# Nanobody design against a DUF433 domain-containing protein

The target is a DUF433 domain-containing protein from Acidobacteriota. Its site combines a helical stretch near the C-terminus with nearby loops and strands.

Target sequence: MAQRKPSIKTKRGNPSTHEMVREIYEGKVYEYYPLGEYVVAARGVCGGRPTPKYTRMDARWVIGYLKLGRTAEDLAAAHGVPVEAIHEVVKLQSAYDYEKSYV

Starting nanobody (VHH) sequence: EVQLVESGGGLVQAGGSLGLSCSASGLTSIIYTMGWYRQAPGKQREFVARIVFYLGPEYADTVKGRFTISRDNAKNTVYLQMNSLKPEDTAVYYCSSLDVSPRRYWGQGTLVTVSS

Predicted starting complex, target first:
């Protein structure tokens, strides 16, 4: 039987204890805290900064390319992620920008 | 309902130390940031410190080196250790958090008074 591909969707973490989700990915432990349906803060990845699950696509890098005129669709296709993951990166950046302003 | 409850405020002599805490309850989403703001009489509220869950702490320039923010993930609680306090640190200190929704929450505030 063909093996199932790992789901790129996140699993619910425990917000009251901030426990990371643990999975086995490519024979190794992959631990992450979900930040959305597709975006995570993964142990040992980009210093814990937001990335689409199973990638090293730093959110700051993603935002930079979008500002330079790359489309979310092109970035998603180039990196093998759903476009929704790119949209989640943008949403997280907006939440950060909101936090940096006086709310 | 989400509630933020501050504690630890009080009166302290200049040069002294004081620790504040803020506990979050009723959470339905993951907390993205927790932090502290303060408002002195007759002044606008100002940022003091925050901790983004997956990043390190950030501080206002006026408190760097004197204040330390930390978190206890098991208790969903953030702490502010205030050292080398000055009379200009006198203010009501407010806990605030932002969840990943995003939604922002505020505590009721705790008064810190630093006397000469």
């Amino acid at each position: 039987m063909a093996q199932r591909k790992p789901s790129i969707k996140t699993k619910r973490g425990n917000p009251s204890t901030h426990e990371m989700v643990r999975e086995i990915y490519e024979g190794k432990v992959y631990e992450y805290y979900p930040l959305g349906e597709y975006v995570v803060a993964a142990r040992g990845v980009c210093g814990g900064r937001p990335t689409p699950k199973y990638t090293r696509m730093d959110a700051r890098w993603v935002i930079g390319y979008l500002k330079l005129g790359r489309t979310a669709e092109d970035l998603a296709a180039a990196h093998g992620v759903p476009v929704e993951a790119i949209h989640e990166v943008v949403k997280l950046q907006s939440a950060y920008d909101y936090e940096k302003s006086y709310v | 309902e989400v509630q933020l409850v501050e504690s630890g405020g009080g009166l302290v002599q200049a040069g002294g130390s004081l620790g504040l805490s803020c506990s979050a309850s009723g959470l339905t989403s993951i907390i993205y940031t927790m932090g502290w703001y303060r408002q002195a009489p007759g002044k606008q509220r100002e940022f003091v410190a925050r901790i983004v869950f997956y990043l390190g702490p950030e501080y206002a320039d006026t408190v760097k080196g004197r204040f330390t923010i930390s978190r206890d993930n098991a208790k969903n609680t953030v702490y502010l250790q205030m050292n080398s306090l000055k009379p200009e640190d006198t203010a009501v200190y407010y806990c605030s958090s932002l969840d990943v929704s995003p939604r922002r929450y505020w505590g009721q505030g705790t008064l810190v008074t630093v006397s000469s």

On the target, the helical part of the site runs from K91 to K100, Y33 and A41 lie in strands, and loops supply P15 to H18, L35, G47 to P50, Y102 and V103. Numbering is sequential along each chain and follows no antibody scheme.

All structures and binding effects here, however plausible, are computed rather than measured. Each variant makes replacements in the baseline, the best binder so far, and is compared with it.

## S29I/Y54F/S101A

In the binder, S29 in CDR1 grazes target P15, Y54 in CDR2 rests on target A41, and the backbone of S101 in CDR3 hydrogen-bonds to target K91. This variant is predicted to leave the binder less able to bind. It has no reliable modelled placement, so the cause is unclear, and the starting design remains the baseline.

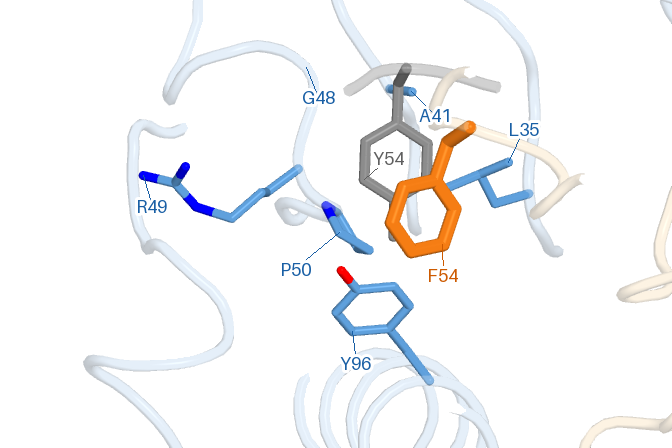
Y54F near target A41, G48 and R49, with the old side chain gray, the new one orange and target residues blue. Each close-up shows one of several predicted models, with close polar atoms joined by dashes; the text counts only contacts that most of the models share.

## T33H

Binder T33 in CDR1 lies against target E99 and hydrogen-bonds to it. The model predicts impaired binding for T33H, which is dropped. The new contacts are uncertain, but an imidazole ring may be too bulky where a small hydroxyl side chain fits.

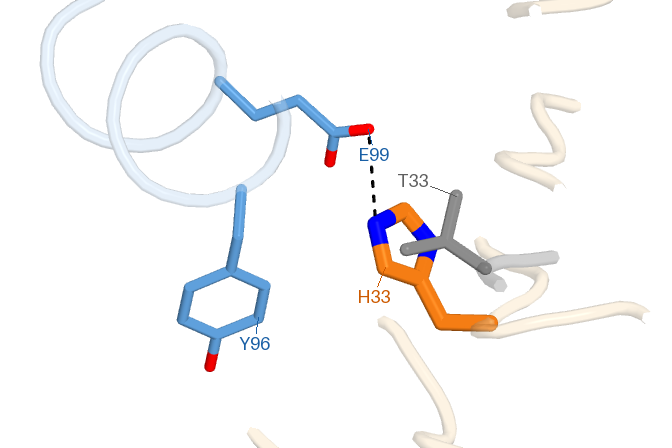
T33H beside target Y96 and E99.

## E58L

Binder E58 in CDR2 forms a salt bridge with target K100. With E58L, the binder is expected to bind less tightly, so E58 stays. No dependable structure emerges, though losing the charge pair is a likely cost.

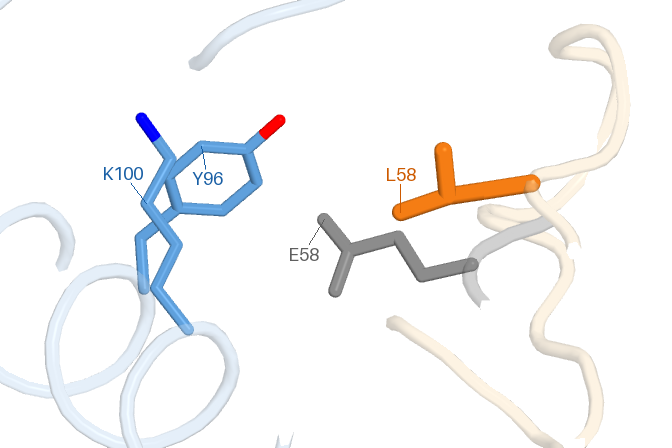
E58L beside target Y96 and K100.

## S29I/I30V/P102D

In CDR1, S29 skims target P15 and I30 meets target P15, Y33 and P34, while P102 in CDR3 sits on target A95. The variant is predicted to bind less well and is set aside. Its placement is unresolved. Trimming I30 or putting an acid against a nonpolar helix surface could each contribute.

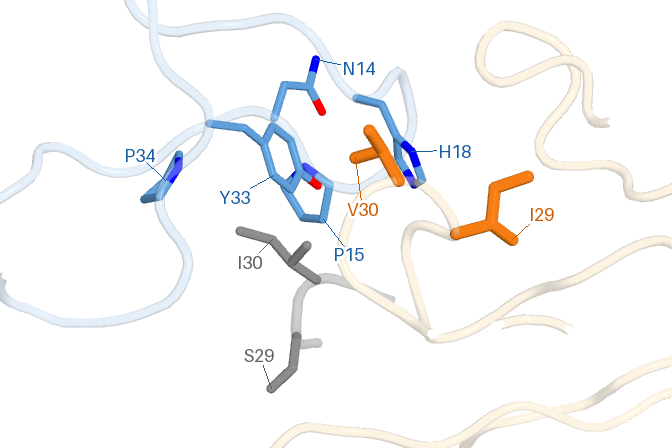
I30V and S29I, overlaid on the earlier design's pose, near target P15, Y33 and P34.

## Y54F

This replacement removes only the hydroxyl of binder Y54, which contacts target A41. Predicted binding is essentially unaltered, and the baseline stands. F54 touches target Y33, A41 and G48, and binder L27 reaches target P15. The ring appears sufficient without its hydroxyl.

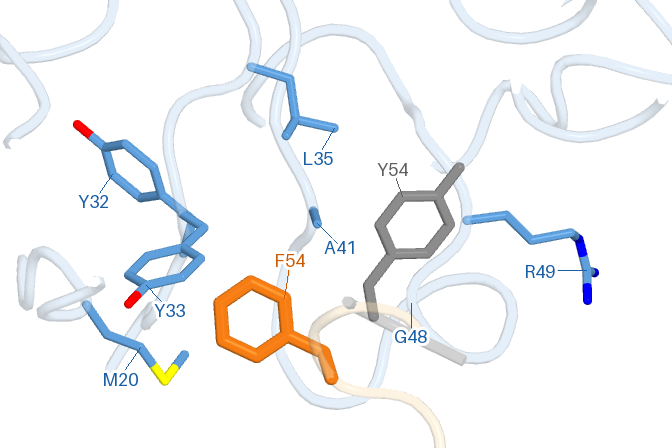
Y54F among target Y33, L35, A41 and G48.

## L98V

Binder L98 in CDR3 leans on target A95 and Y98. With L98V, the binder is expected to bind about as tightly, so L98 stays. V98 meets target Y98 and E99. Binder Y37 gains a hydrogen bond to target E99 and binder Y32 adds helix contacts, but R50 in CDR2 loses its hydrogen bond and E58 its salt bridge. These shifts may cancel out.

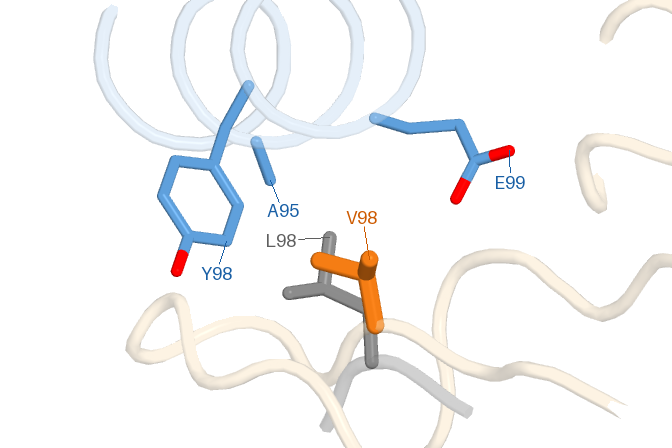
L98V against target A95, Y98 and E99.

## T28M/R50K/V100Y

Binder T28 in CDR1 has no stable contact, and V100 in CDR3 brushes target L35 and K91. Binder R50 holds target E99 through a salt bridge and a hydrogen bond to its backbone. The variant is predicted to weaken binding and is dropped. Without a trustworthy structure, lysine's shorter reach and tyrosine's bulk are only candidate causes.

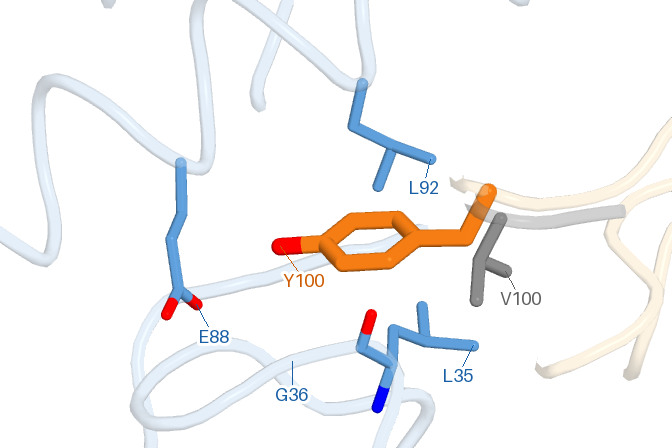
V100Y near target L35, E88 and L92.

## Y32R/Y54N/R104Y

Binder Y32 in CDR1 rests on target Y96, binder Y54 meets target A41, and R104 in CDR3 pairs with target E99. The model predicts severely impaired binding, and the baseline is unchanged. The complex cannot be placed with confidence. Removing two aromatic contacts and a salt bridge together probably costs too much, though their shares are unknown.

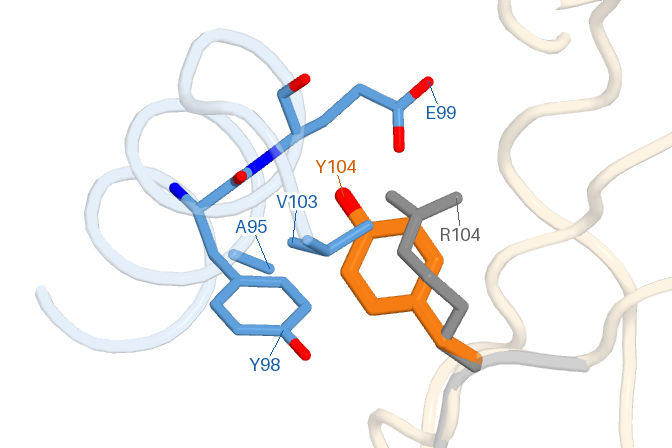
R104Y, overlaid on the earlier design's pose, near target Y98, E99 and V103.

## L55F/V100I

Binder L55 in CDR2 only just reaches target R49, and binder V100 grazes target L35 and K91. The variant is predicted to leave the binder about as able to bind and is not kept. F55 now lies against target R49, P50 and Y96, and I100 against target L35 and L92. The contacts do not explain why this added packing brings no gain.

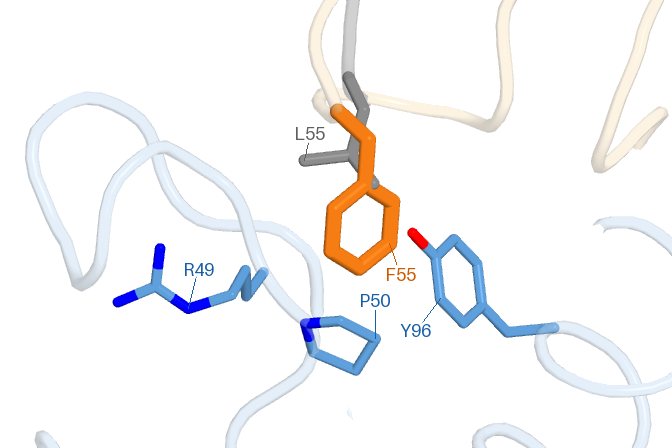
L55F beside target R49, P50 and Y96.

## S29A/L55F

Binder S29 and L55 lightly touch target P15 and R49, respectively. With both replaced, binding is expected to be about as tight, and the baseline holds. A29 remains peripheral, while F55 meets target R49 and Y96. The serine hydroxyl seems dispensable and the larger ring merely tolerated.

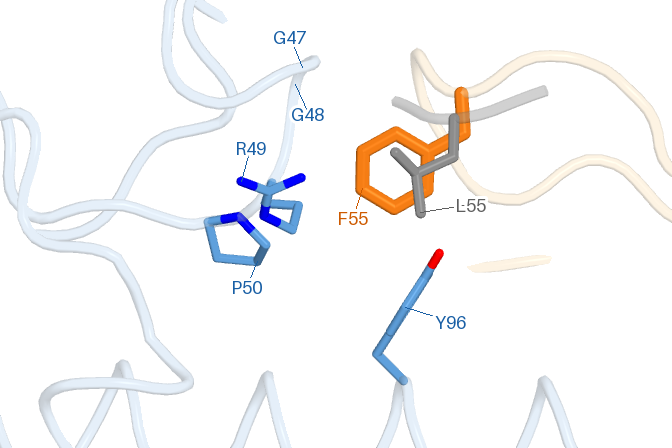
L55F near target G47 to P50 and Y96.

## S101N

Binder S101 hydrogen-bonds to target K91 through its backbone. Modelled binding for S101N is about the same, so serine stays. N101 scarcely reaches that lysine, while binder Y32 gains contact with target A95 and binder F53 with target L35. The lost bond is probably minor or compensated.

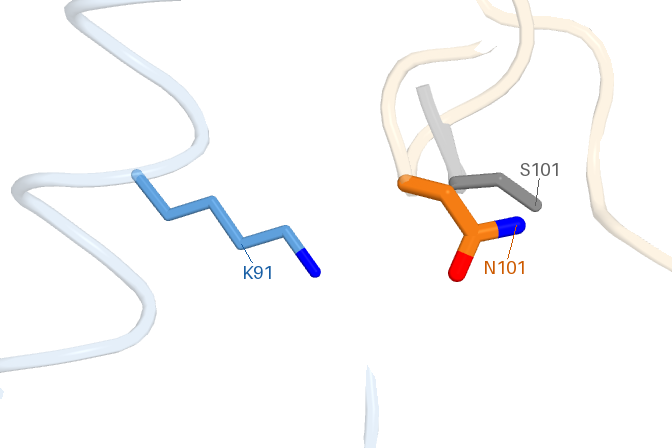
S101N beside target K91.

## L98D

This replacement puts a carboxylate where binder L98 covers target A95 and Y98. The variant is predicted to bind less well and is dropped, with its geometry uncertain. Since valine is tolerated here, the likely problem is burying a negative charge close to target E99.

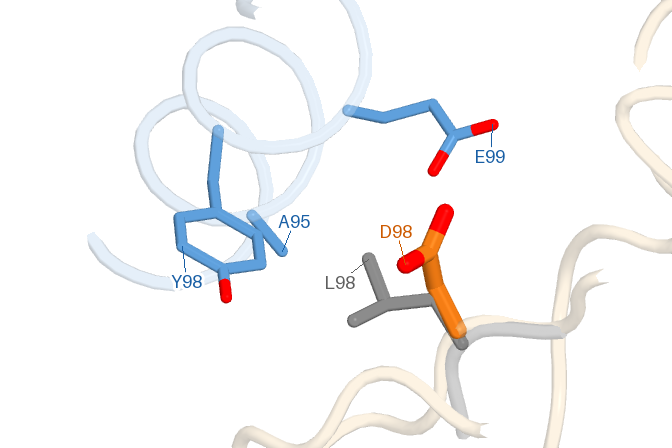
L98D, overlaid on the earlier design's pose, against target A95, Y98 and E99.

## V52I/P102K

Binder V52 in CDR2 makes no lasting contact, and binder P102 rests on target A95. With V52I/P102K, the binder is expected to bind more tightly, and this becomes the baseline.

I52 reaches target Y96 and E99, while K102 lies along target A95 and Y98 and hydrogen-bonds to target S94. Binder Y32 gains target A95, and binder I30 loses target P15. Both longer side chains plausibly improve coverage of the helix, but neither is tested alone.

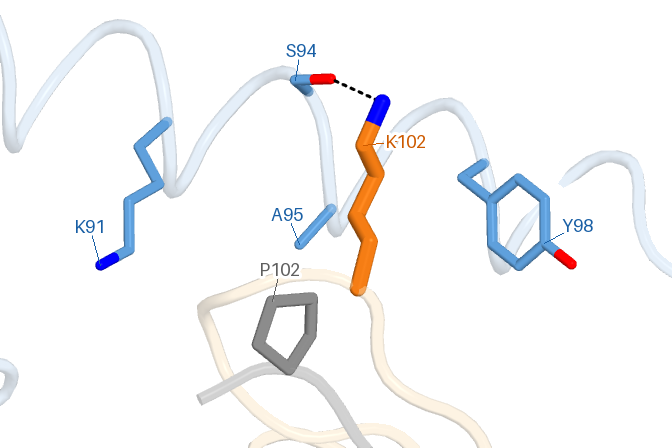
P102K near target K91, S94, A95 and Y98.

## R50L

Binder R50 now forms a salt bridge with target E99 and hydrogen-bonds to the backbone of target E99 and Y102. The model predicts improved binding for R50L, which is carried forward.

L50 keeps only the packing against target E99. Binder F47 gains target V103 and binder Y54 gains target L35, while binder Y37 and E58 lose packing contacts. The arginine's polar bonds may not repay the cost of stripping water from it in this setting.

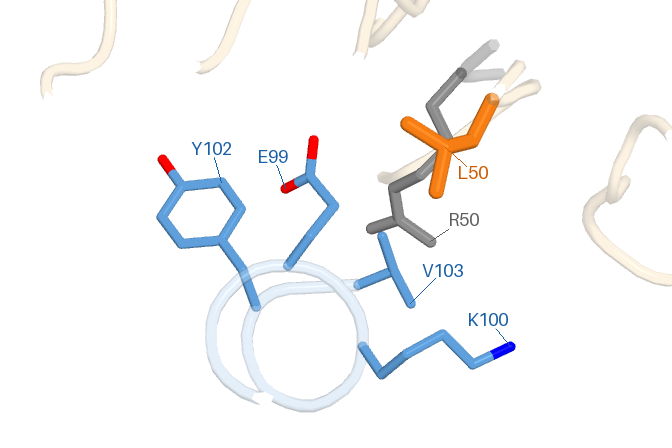
R50L near target E99, K100, Y102 and V103.

## Y32V/T33G

Binder Y32 spans target L92, A95 and Y96, and binder T33 hydrogen-bonds to target E99. The variant is predicted to leave the binder less able to bind and is not kept. V32 retains only target Y96, G33 hardly touches target E99, and binder L27 and N76 lose contacts with target P15. Shrinking both neighbours may leave CDR1 loosely seated.

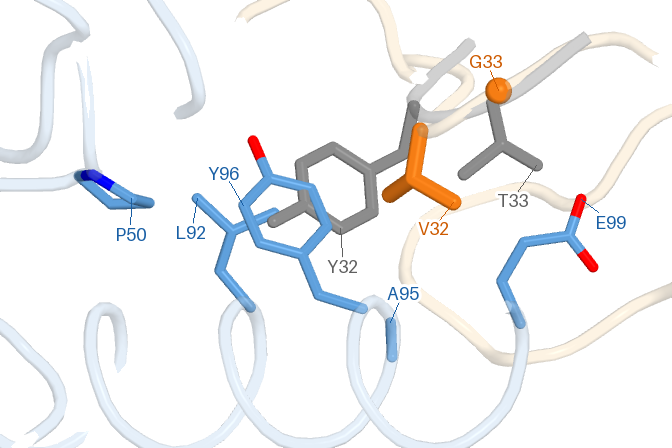
Y32V and T33G facing target L92, A95, Y96 and E99.

## T28Q/Y32V/G56P

Binder T28 in CDR1 and G56 in CDR2 lack stable contacts, while binder Y32 covers target L92, A95 and Y96. With these replacements, the binder is expected to bind more tightly, and all three join the baseline.

Q28 brushes target P15, V32 sits on target A95, and P56 still has no steady partner. Binder I52 gains target E99 and K100, and binder F53 gains target P50, although binder L27 and S101 lose contacts. Proline may stiffen CDR2 in a useful shape, but its effect is not isolated. Valine's presence here also suggests that T33G contributes to the previous loss.

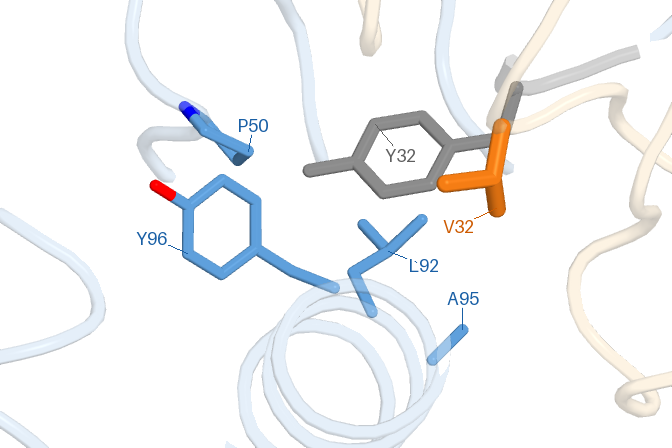
Y32V near target P50, L92, A95 and Y96.

## L50R/V100L

Binder L50 touches target E99, and binder V100 now rests on target K91 and L92. The model predicts improved binding for L50R/V100L, making it the baseline.

R50 regains its salt bridge and backbone hydrogen bond with target E99, despite the nearby positive charge of target K100. L100 keeps valine's partners. Binder L55 and E58 gain packing, while binder F47 and F53 lose some. Since removing this arginine is favored earlier, either L100 supplies the gain or the intervening replacements make arginine a better fit.

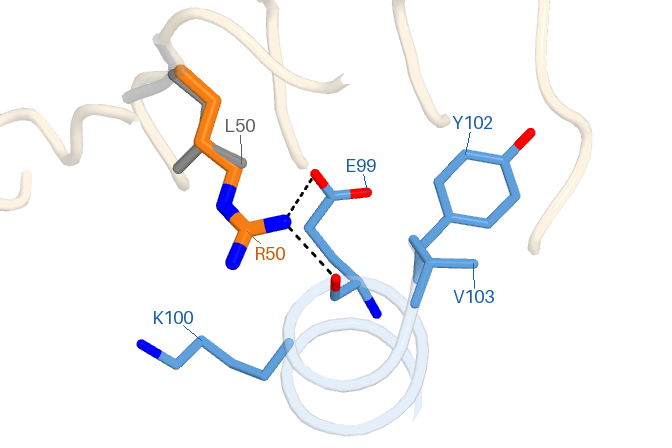
L50R near target E99, K100, Y102 and V103.

## L27F/L55F

Binder L27 in CDR1 grazes target P15, and binder L55 now lies against target G48, R49 and Y96. The variant is expected to bind less well and is dropped. F27 has no stable contact, F55 keeps the same partners, and binder F53 and R71 gain contacts with target L35 and H18, respectively. These changes do not readily explain the loss. Earlier tolerance of L55F points tentatively to L27F, though the baseline has since changed.

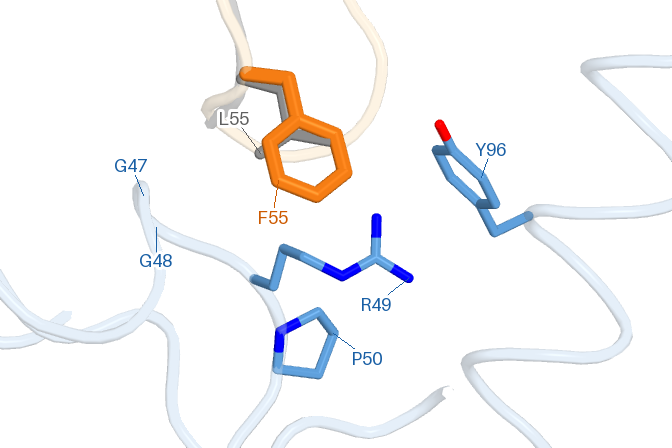
L55F beside target G48, R49, P50 and Y96.

## Final design: T28Q/Y32V/V52I/G56P/V100L/P102K

The best design overall is the baseline reached with L50R/V100L. It is predicted to bind far better than the start, with a confidently modelled interface.

Final sequence: EVQLVESGGGLVQAGGSLGLSCSASGLQSIIVTMGWYRQAPGKQREFVARIIFYLPPEYADTVKGRFTISRDNAKNTVYLQMNSLKPEDTAVYYCSSLDLSKRRYWGQGTLVTVSS

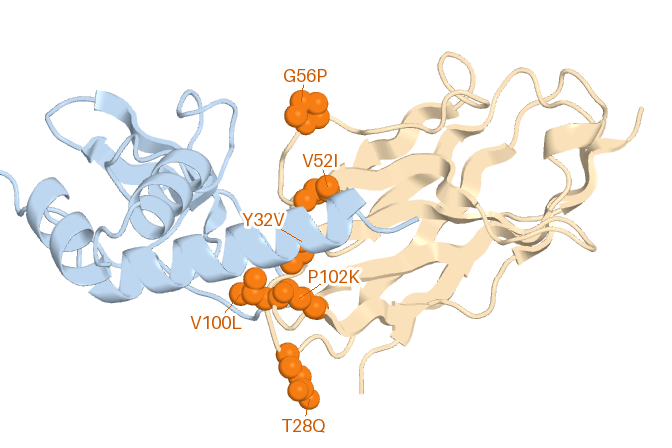
The final complex, with the target pale blue, the binder pale orange and side chains that differ from the start as orange spheres.

## What this target wants from a binder

The predictions favor broad nonpolar coverage of the target helix by binder V32, I52, L98 and L100, with K102 adding a long side chain whose tip reaches target S94. Around target E99, they favor a small threonine at binder position 33 and arginine at 104, while 50 takes arginine or leucine depending on context. An acid at binder position 58 complements target K100.

In CDR2, aromatic F53 bridges target P50 and the helix, a ring at 54 covers target Y33, L35 and A41, and leucine suffices at 55. At the edges, framework N73 and N76 supply hydrogen bonds, and framework Y37 and W106 meet target Y102.

The predictions disfavor histidine at binder position 33, leucine at 58 and aspartate at 98. Replacing the rings at 32 and 54 with polar side chains while also removing R104 fares worst, and the variants with phenylalanine at 55 bring no predicted gain.